# Side chains at a nanobody interface with the acetolactate synthase small subunit

The target is the acetolactate synthase small subunit from Eubacteriales: MQKYILSVTVQNNAGVLARVSSLFGRRGYNIDSLTVSATTDPKVSRMSIIVQGDEPILEQIMKQLSKLEEVICVDHLQEEDSCCSELVFVKLKAEAGDVRDAIRQLCELYGAAIIESTERALIVELSEVPSRIDAFLDVISNFEVLEMSRSGVTAIEK

The starting binder is a 121-residue nanobody: DVQLVESGGGLVQAGGSLRLSCAASGFTFKRYFMYWGRQAPGKGREWVSFITGSDGLAAYASSVKGRFTISRDNAKNTLYLQMNNLKPEDTALYYCAKGERGTWSMENGSWGQGTQVTVSS

Predicted structure:
């Protein structure tokens, strides 16, 4: 099982996101994340889609996407030729002083920031490559995670 | 069958040093965070230090930072705590614990039987 980064450039028309997502739903494709936003041209949007599968599944996905009228191009980005990043917010239960102190030190070690602090919880933020995000999440699982919000991966060719 | 056995405690005068050891077995030692905690008579359990698994990053409670050093030898499955410039307030039963997901709490953790450290003035 392998992950692939797809960059899908689309016309920014009403309903284009729904058409793309429906294709994935009808075919049962496994998507890890999908991000979408306008490019420097407000009439054109870019989707970063992370899919799991093998080469035949990837080729099928790319072929099906290319058939959509609103799709301008579909590119498979190689990790060595692209930059990628993801942002995560994690809300941690942190009522005791020793717990709060441990979280602060872990954030310092991993380059994460504490962006909100209440008497009952801390919200931490990390922006990094996906492997660093995964490592950080593994470490903070030693605390009680109340909720987590991951943006999904965004990627661009070097 | 996780086993944690602490050793190296004793009686020492203020300003002295001790090195504690924790022998670990029954799990893949290098994959887990390890902790030192302590409990003084009549007080609740207090976090002292932890060290991450393979990358060996360490953190310390403010009361011991600069005086204590945690380390681990993954080849020997052994955790260490070097305690320098000891003070009477460091007197406590010291114990190690294996990190567990979602269970950071000195009241809810699993730990060994401990080794007594007594610091006389």
């Amino acid at each position: 099982m392998q992950k692939y980064i797809l960059s899908v450039t689309v016309q920014n028309n009403a309903g284009v996101l729904a058409r793309v997502s429906s294709l994935f739903g009808r075919r049962g494709y496994n998507i890890d994340s999908l991000t979408v936003s306008a490019t420097t041209d407000p009439k054109v949007s870019r989707m970063s889609i992370i899919v799991q599968g093998d080469e035949p599944i990837l080729e099928q996905i790319m072929k099906q996407l290319s058939k959509l009228e609103e799709v301008i191009c579909v590119d498979h980005l190689q990790e060595e030729d692209s930059c990628c990043s993801e942002l995560v917010f994690v809300k941690l239960k942190a009522e005791a002083g020793d717990v709060r102190d441990a979280i602060r030190q872990l954030c310092e070690l991993y380059g994460a920031a504490i962006i909100e602090s209440t008497e009952r919880a801390l919200i931490v933020e990390l922006s990094e490559v996906p492997s660093r995000i995964d490592a950080f999440l593994d470490v903070i699982s030693n605390f009680e995670v109340l909720e987590m919000s991951r943006s999904g991966v965004t990627a661009i060719e070097k | 069958d996780v086993q944690l056995v602490e050793s190296g405690g004793g009686l020492v005068q203020a300003g002295g040093s001790l090195r504690l050891s924790c022998a670990a077995s029954g799990f893949t030692f290098k994959r887990y965070f390890m902790y030192w905690g302590r409990q003084a008579p009549g007080k609740g359990r207090e976090w002292v230090s932890f060290i991450t698994g393979s990358d060996g990053l360490a953190a310390y409670a403010s009361s011991v930072k600069g005086r204590f050093t945690i380390s681990r030898d993954n080849a020997k499955n052994t955790l260490y705590l070097q305690m320098n410039n000891l003070k009477p307030e460091d007197t406590a039963l010291y114990y190690c614990a294996k990190g567990e997901r979602g269970t950071w709490s000195m009241e809810n953790g699993s730990w060994g039987q401990g080794t007594q450290v007594t610091v006389s003035s």

The site is mostly helical. One stretch of the target runs from acidic Asp98 past Ala102, Gln105, Leu106 and Leu109 to Tyr110. Another carries Asp138, Val139, Ser141 and Asn142, then enters a loop at Phe143. Numbering is sequential along each chain and follows no antibody scheme.

Nothing here is measured in a lab: structures and outcomes alike are computed. Each round is compared with the parent, meaning the best design up to that point.

## CDR2 and the tip of CDR3

Round 1 combines Leu57Trp and Gly102His. In the parent, binder Leu57 rests against target Leu109 and Tyr110, while Gly102 shares a backbone hydrogen bond with target Ser141. When the pair is introduced, predicted binding is weakened, and the parent stays. The variant has no reliable pose, so its contacts are unknown. Both side chains grow, which makes crowding a plausible cause.

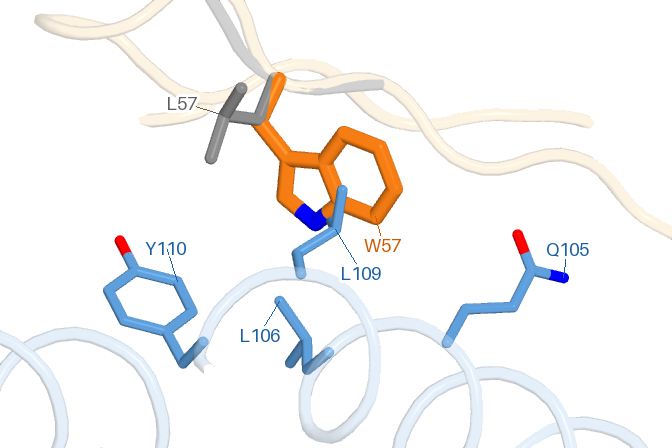
Leu57Trp laid onto the parent's pose, with the old side chain gray, the new one orange, and target Gln105, Leu106, Leu109 and Tyr110 blue. Here and below, any dashes link polar atoms that lie close in one sampled model; the text goes by what most predictions agree on, which may be fewer bonds.

Round 2 tries Ala59Tyr and Arg101His. Binder Ala59 touches target Gln105, and Arg101 forms a salt bridge with target Asp138 and a hydrogen bond to Ser141. The pair seems unfavorable to predicted binding and is dropped. The binder's placement is uncertain. Tyrosine may not fit where a methyl group sits, but neither substitution can be blamed alone.

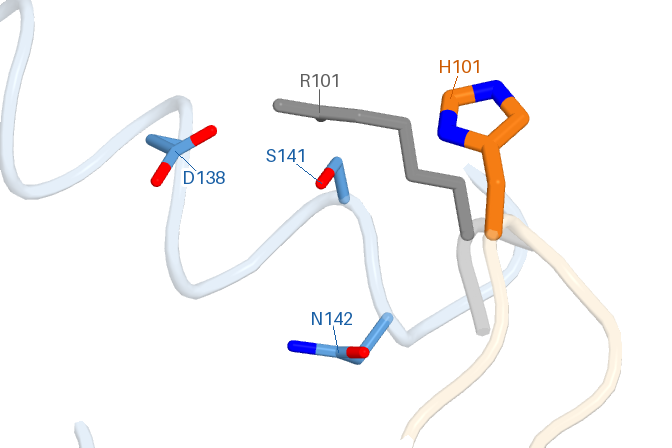
Arg101His laid onto the parent's pose, near target Asp138, Ser141 and Asn142.

Round 3 changes that same arginine alone, with Arg101Gln. Once it is made, the binder is expected to grip about as tightly as the parent, which is retained. Glutamine lies against target Ser141 with neither the salt bridge nor the hydrogen bond. That suggests the charge pair is worth little, as is common where water competes for both partners.

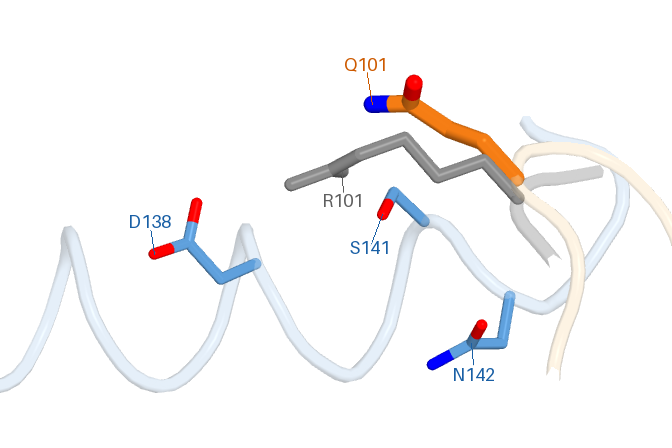
Arg101Gln beside target Asp138, Ser141 and Asn142.

Round 4 tests Thr103Lys, at a CDR3 threonine that just grazes target Asn142. In this binder, the substitution does not appreciably alter predicted binding, and it is not kept. The backbones of binder Lys103 and Glu100 gain hydrogen bonds to Asn142, and Phe50 reaches target Leu109, but Tyr60 loses its backbone bond to target Gln105. These changes may roughly cancel.

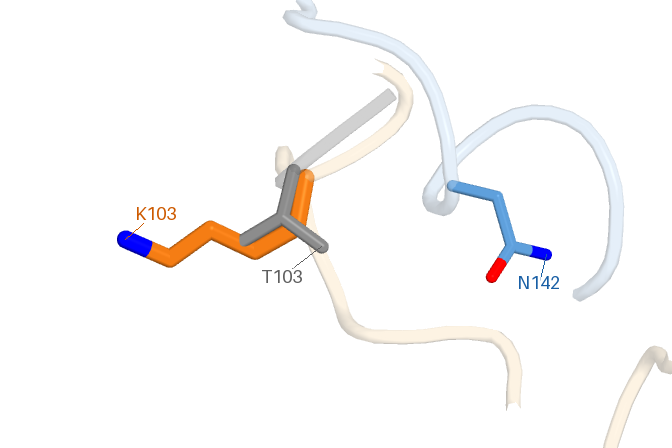
Thr103Lys next to target Asn142.

## The CDR loops around target Val139 and Asn142

Round 5 makes Phe33Arg and Tyr35Phe in CDR1. Phe33 covers target Val139 and Asn142, and Tyr35 lightly brushes Asn142. Relative to the parent, the pair seems to disfavor complex formation in the prediction, so it is discarded. No dependable pose emerges. A charge beside nonpolar Val139 could be costly, as could removing the tyrosine hydroxyl.

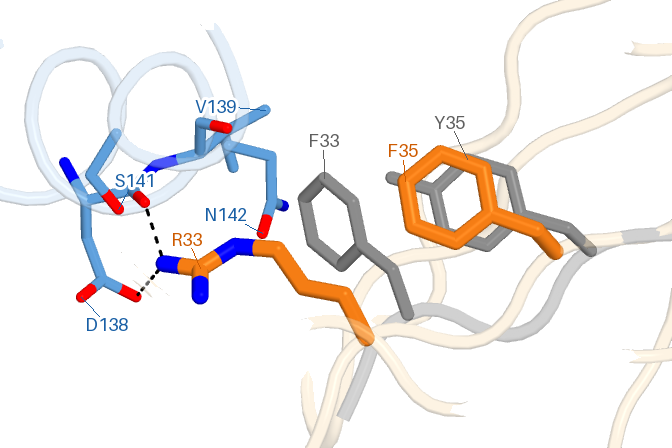
Phe33Arg and Tyr35Phe with target Asp138, Val139, Ser141 and Asn142.

Round 6 pairs Gly53Ser with Trp104Phe. Binder Gly53 has no consistent contact, whereas Trp104 sits against target Val99, Ala102 and Phe143. Were the binder to take on both, the predicted result would be an improvement in binding, so this becomes the parent.

Phe104 keeps those nonpolar contacts, and both it and binder Gly102 gain hydrogen bonds to the backbone of target Asn142. Ser53 only skims target Asp138, whose salt bridge with Arg101 disappears. Framework Trp47 and Lys65 take over from Tyr60 at target Gln105. The smaller ring may let CDR3 settle closer, though serine's share cannot be separated out.

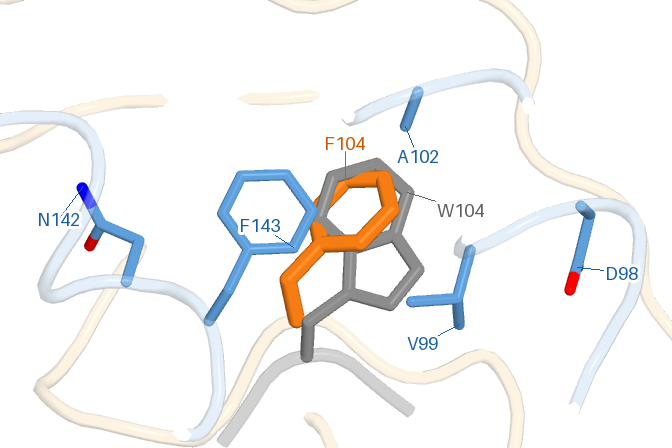
Trp104Phe among target Asp98, Val99, Ala102, Asn142 and Phe143.

Round 7 brings Ala58Tyr and Arg101Gly. Binder Ala58 has marginal contact with target Leu109, as Arg101 now does with Ser141 and Asn142. When these enter the parent, predicted binding is greatly weakened, and they are rejected. With no trustworthy pose, the cause is open: glycine may loosen CDR3, or tyrosine may be too large for position 58.

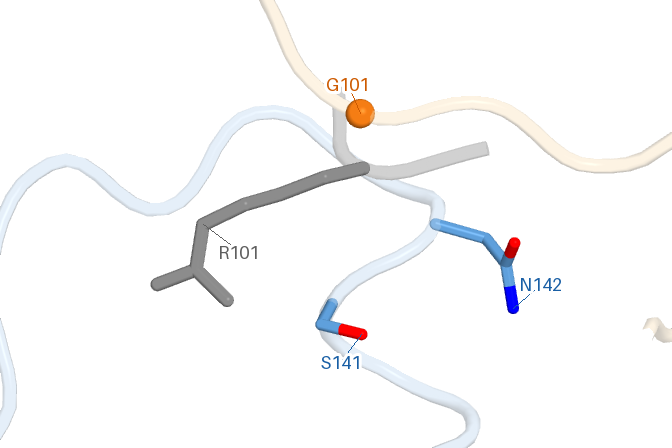
Arg101Gly laid onto the parent's pose, near target Ser141 and Asn142.

Round 8 is Phe33Thr, replacing the ring that lies over target Val139 and Asn142. Placed in the parent, it seems favorable to predicted binding, and it is carried forward. Threonine makes only light contact with those residues, and at target Gln105 the backbone bond from binder Tyr60 replaces the Trp47 and Lys65 contacts. Since less packing does better, the ring was probably too bulky here.

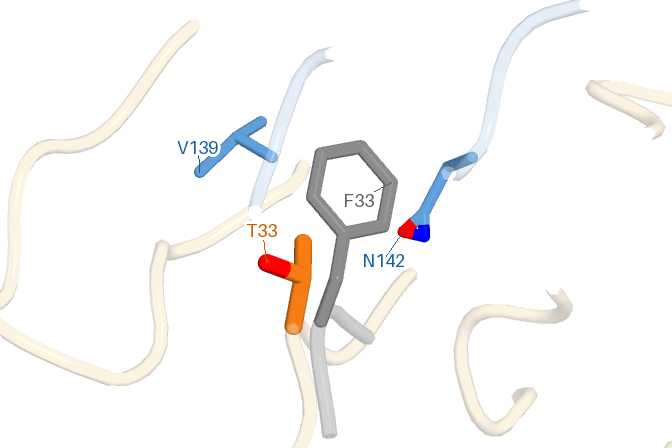
Phe33Thr facing target Val139 and Asn142.

## The CDR2 face and CDR3

Round 9 combines Phe50Leu and Arg101Leu. Binder Phe50 leans on target Leu106, while Arg101 scarcely reaches Ser141. In this binder, the pair sharply reduces predicted binding and is dropped. The complex has no well-defined arrangement. Position 101 tolerates glutamine in round 3, so suspicion falls on the lost ring, although leucine at 101 could carry its own cost.

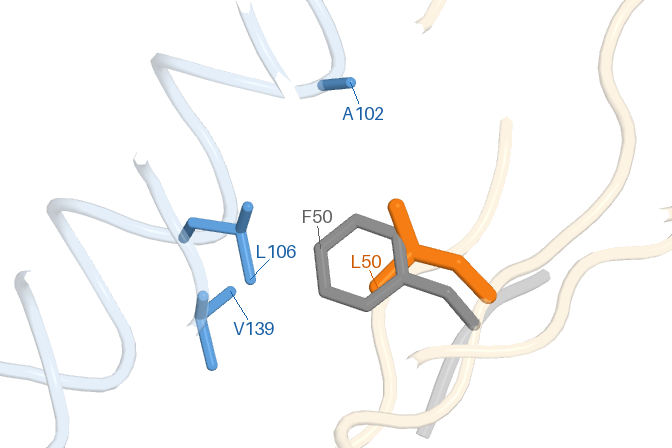
Phe50Leu with target Ala102, Leu106 and Val139.

Round 10 tries Thr52Ser and Gly99Glu. Binder Thr52 contacts target Val139, and Gly99 lies at the edge of Asn142. Relative to the parent, the pair is predicted to strongly disfavor complex formation, and the parent stands. No clear pose is available. Serine gives up a methyl group that may matter at Val139, while glutamate adds bulk and charge where there may be no room.

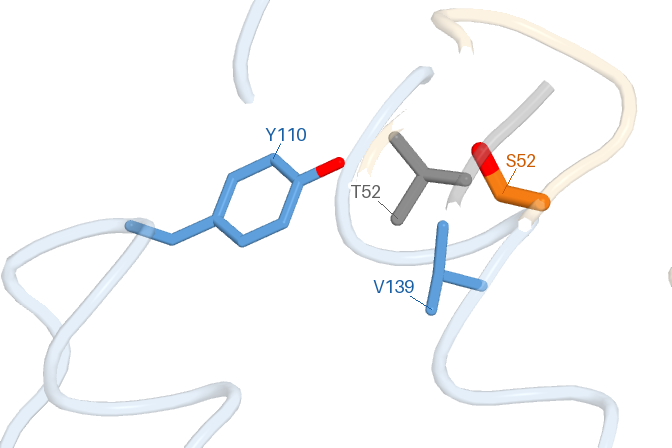
Thr52Ser near target Tyr110 and Val139.

Round 11 makes Phe50Met and Ala58Lys, changing the binder's ring on target Leu106 and its alanine bordering Leu109. Were the binder to adopt them, the expected result would be a large loss of binding, so neither is kept. The docking is again unresolved. Flexible methionine may be a poor replacement for a flat ring, or position 58 may resist a long side chain.

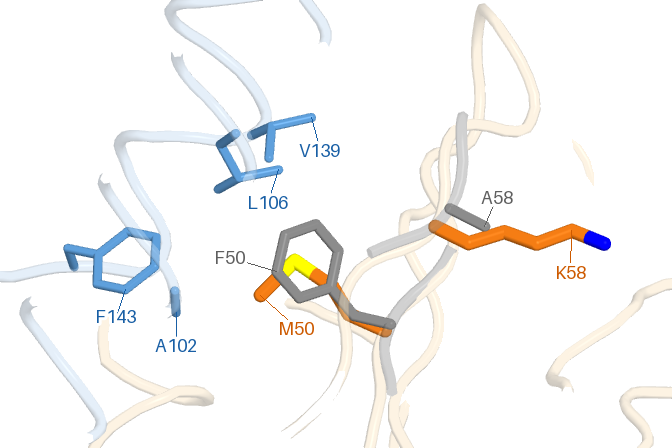
Phe50Met and Ala58Lys with target Ala102, Leu106, Val139 and Phe143.

Round 12 introduces Ala59Gln and Gly99Thr. Binder Ala59 now only brushes target Gln105 and Leu109, and Gly99 grazes Asn142. When both go into the parent, computed binding is much weaker, and the variant is set aside. There are no reliable contacts to inspect. As in rounds 2 and 10, small residues are enlarged, so light contact may not mean spare room.

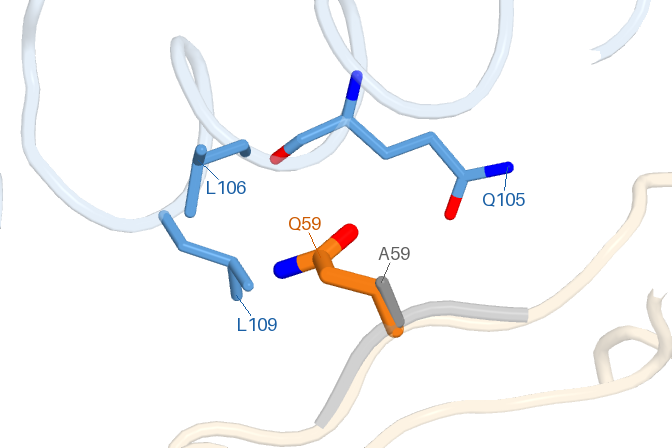
Ala59Gln laid onto the parent's pose, by target Gln105, Leu106 and Leu109.

## CDR1 and the rim of CDR2

Round 13 pairs Thr33Leu with Ser54Arg. Both old residues make faint contact, Thr33 with target Val139 and Asn142, and Ser54 with target Ala135 and Asp138. The pair seems favorable to modelled binding and becomes the parent.

Leu33 now presses against Asn142, and Arg54 against Ala135. Framework Trp47 and Lys65 regain target Gln105, and Ser62 bonds to target Arg104. In exchange, the binder loses Asp55's salt bridge to target Arg132, Tyr60's bond to Gln105 and Phe104's contact with Val99. Leucine may offer a useful size between threonine and phenylalanine, but its effect is not isolated.

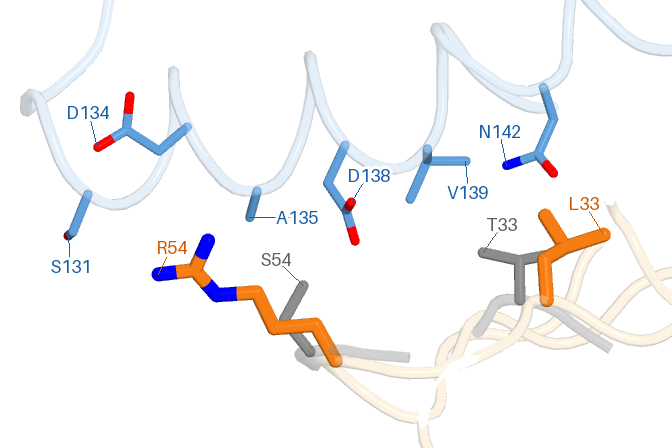
Ser54Arg and Thr33Leu with target Ala135, Asp138, Val139, Asn142 and their neighbours.

Round 14 tests Ala58Asn alone, at the alanine just touching target Leu109. Once it is made, the binder is predicted to grip far more loosely than the parent, so alanine stays. Asparagine touches Leu109 just as lightly, and the local contact does not explain the drop.

Further away, binder Ser62 loses its bond to target Arg104, and Lys65 loses both Gln105 and a salt bridge to Glu108, while Ala59 and Tyr60 pick up Gln105. A larger residue at 58 may shift the neighbouring framework, which would also fit the tyrosine and lysine variants.

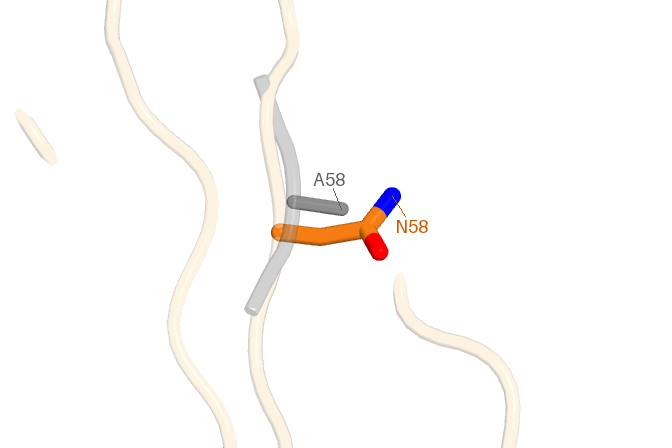
Ala58Asn, with no target residue close enough to be drawn.

Round 15 combines Arg54Gly and Thr103Lys. Binder Arg54 rests on target Ala135, and Thr103 by now shares a backbone hydrogen bond with Asn142. In this binder, the pair boosts predicted binding and is carried forward.

Gly54 has no lasting contact, and Lys103 keeps the backbone bond. Binder Phe104 gains packing against Asn142, while Asp55 loses a hydrogen bond to target Tyr110. Glycine may relax the CDR2 turn, and lysine may suit an acidic target. Thr103Lys is neutral in round 4, but that parent differs, so the credit remains unassigned.

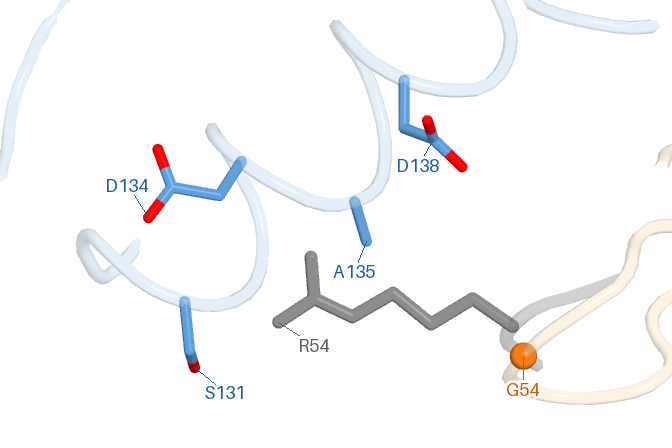
Arg54Gly opposite target Ser131, Asp134, Ala135 and Asp138.

## Around target Asp98 and Asn142

Round 16 is Ser105Arg, at a CDR3 serine that hydrogen-bonds to target Asp98. Relative to the parent, it seems to leave predicted complex formation unaffected, and serine is retained. Arginine forms a salt bridge with Asp98 and lies along it and Val99, while binder Phe50 reaches target Leu109. However, Trp47 loses hydrogen bonds to target Asp98 and Asp101, and Ser62 loses its bond to target Gln105, plausibly offsetting the gain.

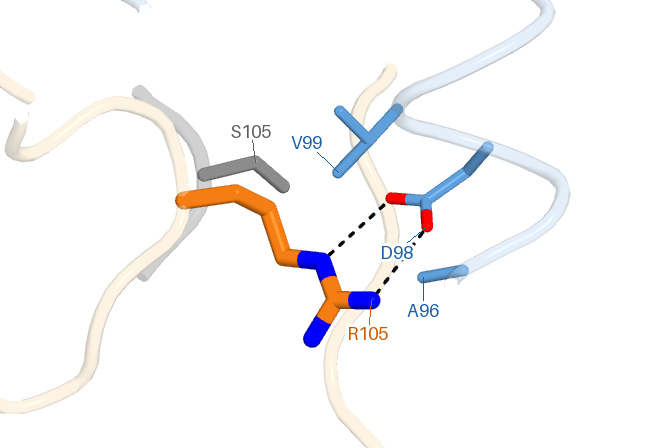
Ser105Arg beside target Ala96, Asp98 and Val99.

Round 17 makes Leu33Met and Glu100Asp. Both binder residues meet target Asn142, Leu33 by packing and Glu100 through a backbone hydrogen bond. Were the binder to take these on, the computed result would be a steep loss of binding, so the parent stays.

Met33 still packs there, but Asp100 loses the bond. Binder Phe104 trades Asn142 for target Val99, and although Ala59 gains target Leu109, Ser62 and Ser105 lose their bonds to target Gln105 and Asp98, respectively. Either conservative substitution might have nudged CDR3 out of position.

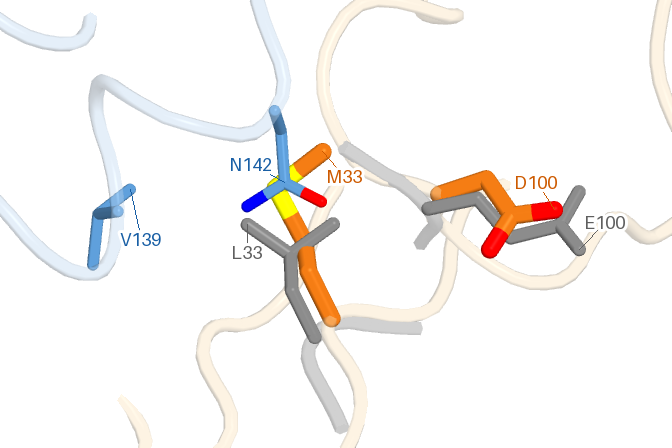
Leu33Met and Glu100Asp with target Val139 and Asn142.

Round 18 tries Lys103Glu, at a residue whose backbone bonds to that of target Asn142. When it is introduced, predicted binding is greatly weakened, and lysine stays. That bond survives, but binder Glu100 loses its bond to Asn142, Phe104 its packing there, and Trp47 its backbone bond to target Asp98. Since both threonine and lysine are tolerated, the likely problem is negative charge, perhaps repelled by the acidic target or the binder's own Glu100.

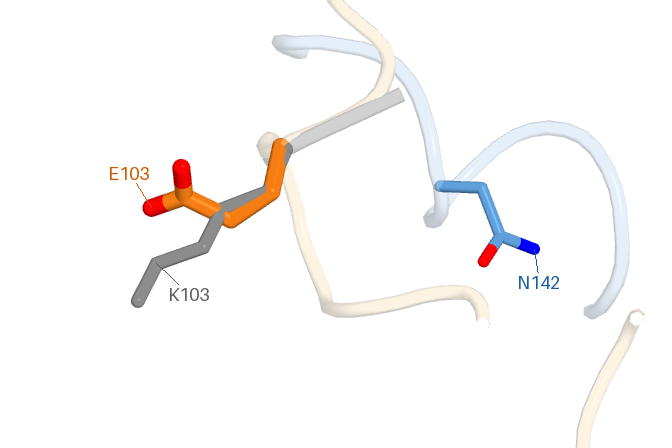
Lys103Glu next to target Asn142.

## The interface as a whole

The best design comes from round 15 and is predicted to bind far better than the start. It carries Phe33Leu, Gly53Ser, Ser54Gly, Thr103Lys and Trp104Phe.

Its sequence is: DVQLVESGGGLVQAGGSLRLSCAASGFTFKRYLMYWGRQAPGKGREWVSFITSGDGLAAYASSVKGRFTISRDNAKNTLYLQMNNLKPEDTALYYCAKGERGKFSMENGSWGQGTQVTVSS

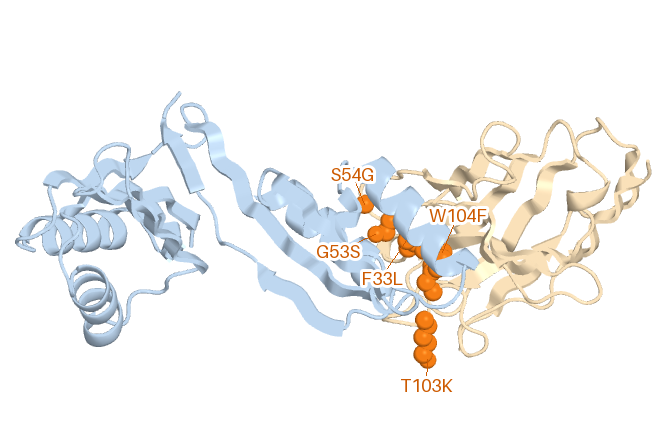
The whole final complex, with the target pale blue, the binder pale orange, and side chains that differ from the start as orange spheres.

The predictions favor a binder whose CDR3 backbone, at positions 100 and 102 to 104, hydrogen-bonds to target Asn142, with Gly102 also reaching Ser141. The favored side chains around it are phenylalanine at 104, against target Ala102 and Phe143, a modest uncharged residue such as leucine at 33, and lysine or threonine at 103.

Along the helices, they favor keeping binder Phe50 on target Leu106, Thr52 on Val139, and Leu57 on Leu109 and Tyr110, though these are only changed in pairs. The framework contributes too: Trp47 spans target Asp98 to Gln105, while Ser62 and Lys65 supply polar partners for target Asp101, Gln105 and Glu108.

The predictions argue against glutamate at binder position 103, a bulky ring at 33 and enlarging Ala58. Paired substitutions suggest, less firmly, keeping Ala59, Gly99 and Gly102 small. Salt bridges from positions 101 and 105 bring no clear computed advantage, so the favored approach is to preserve the backbone bonds and close nonpolar fit before adding charge pairs.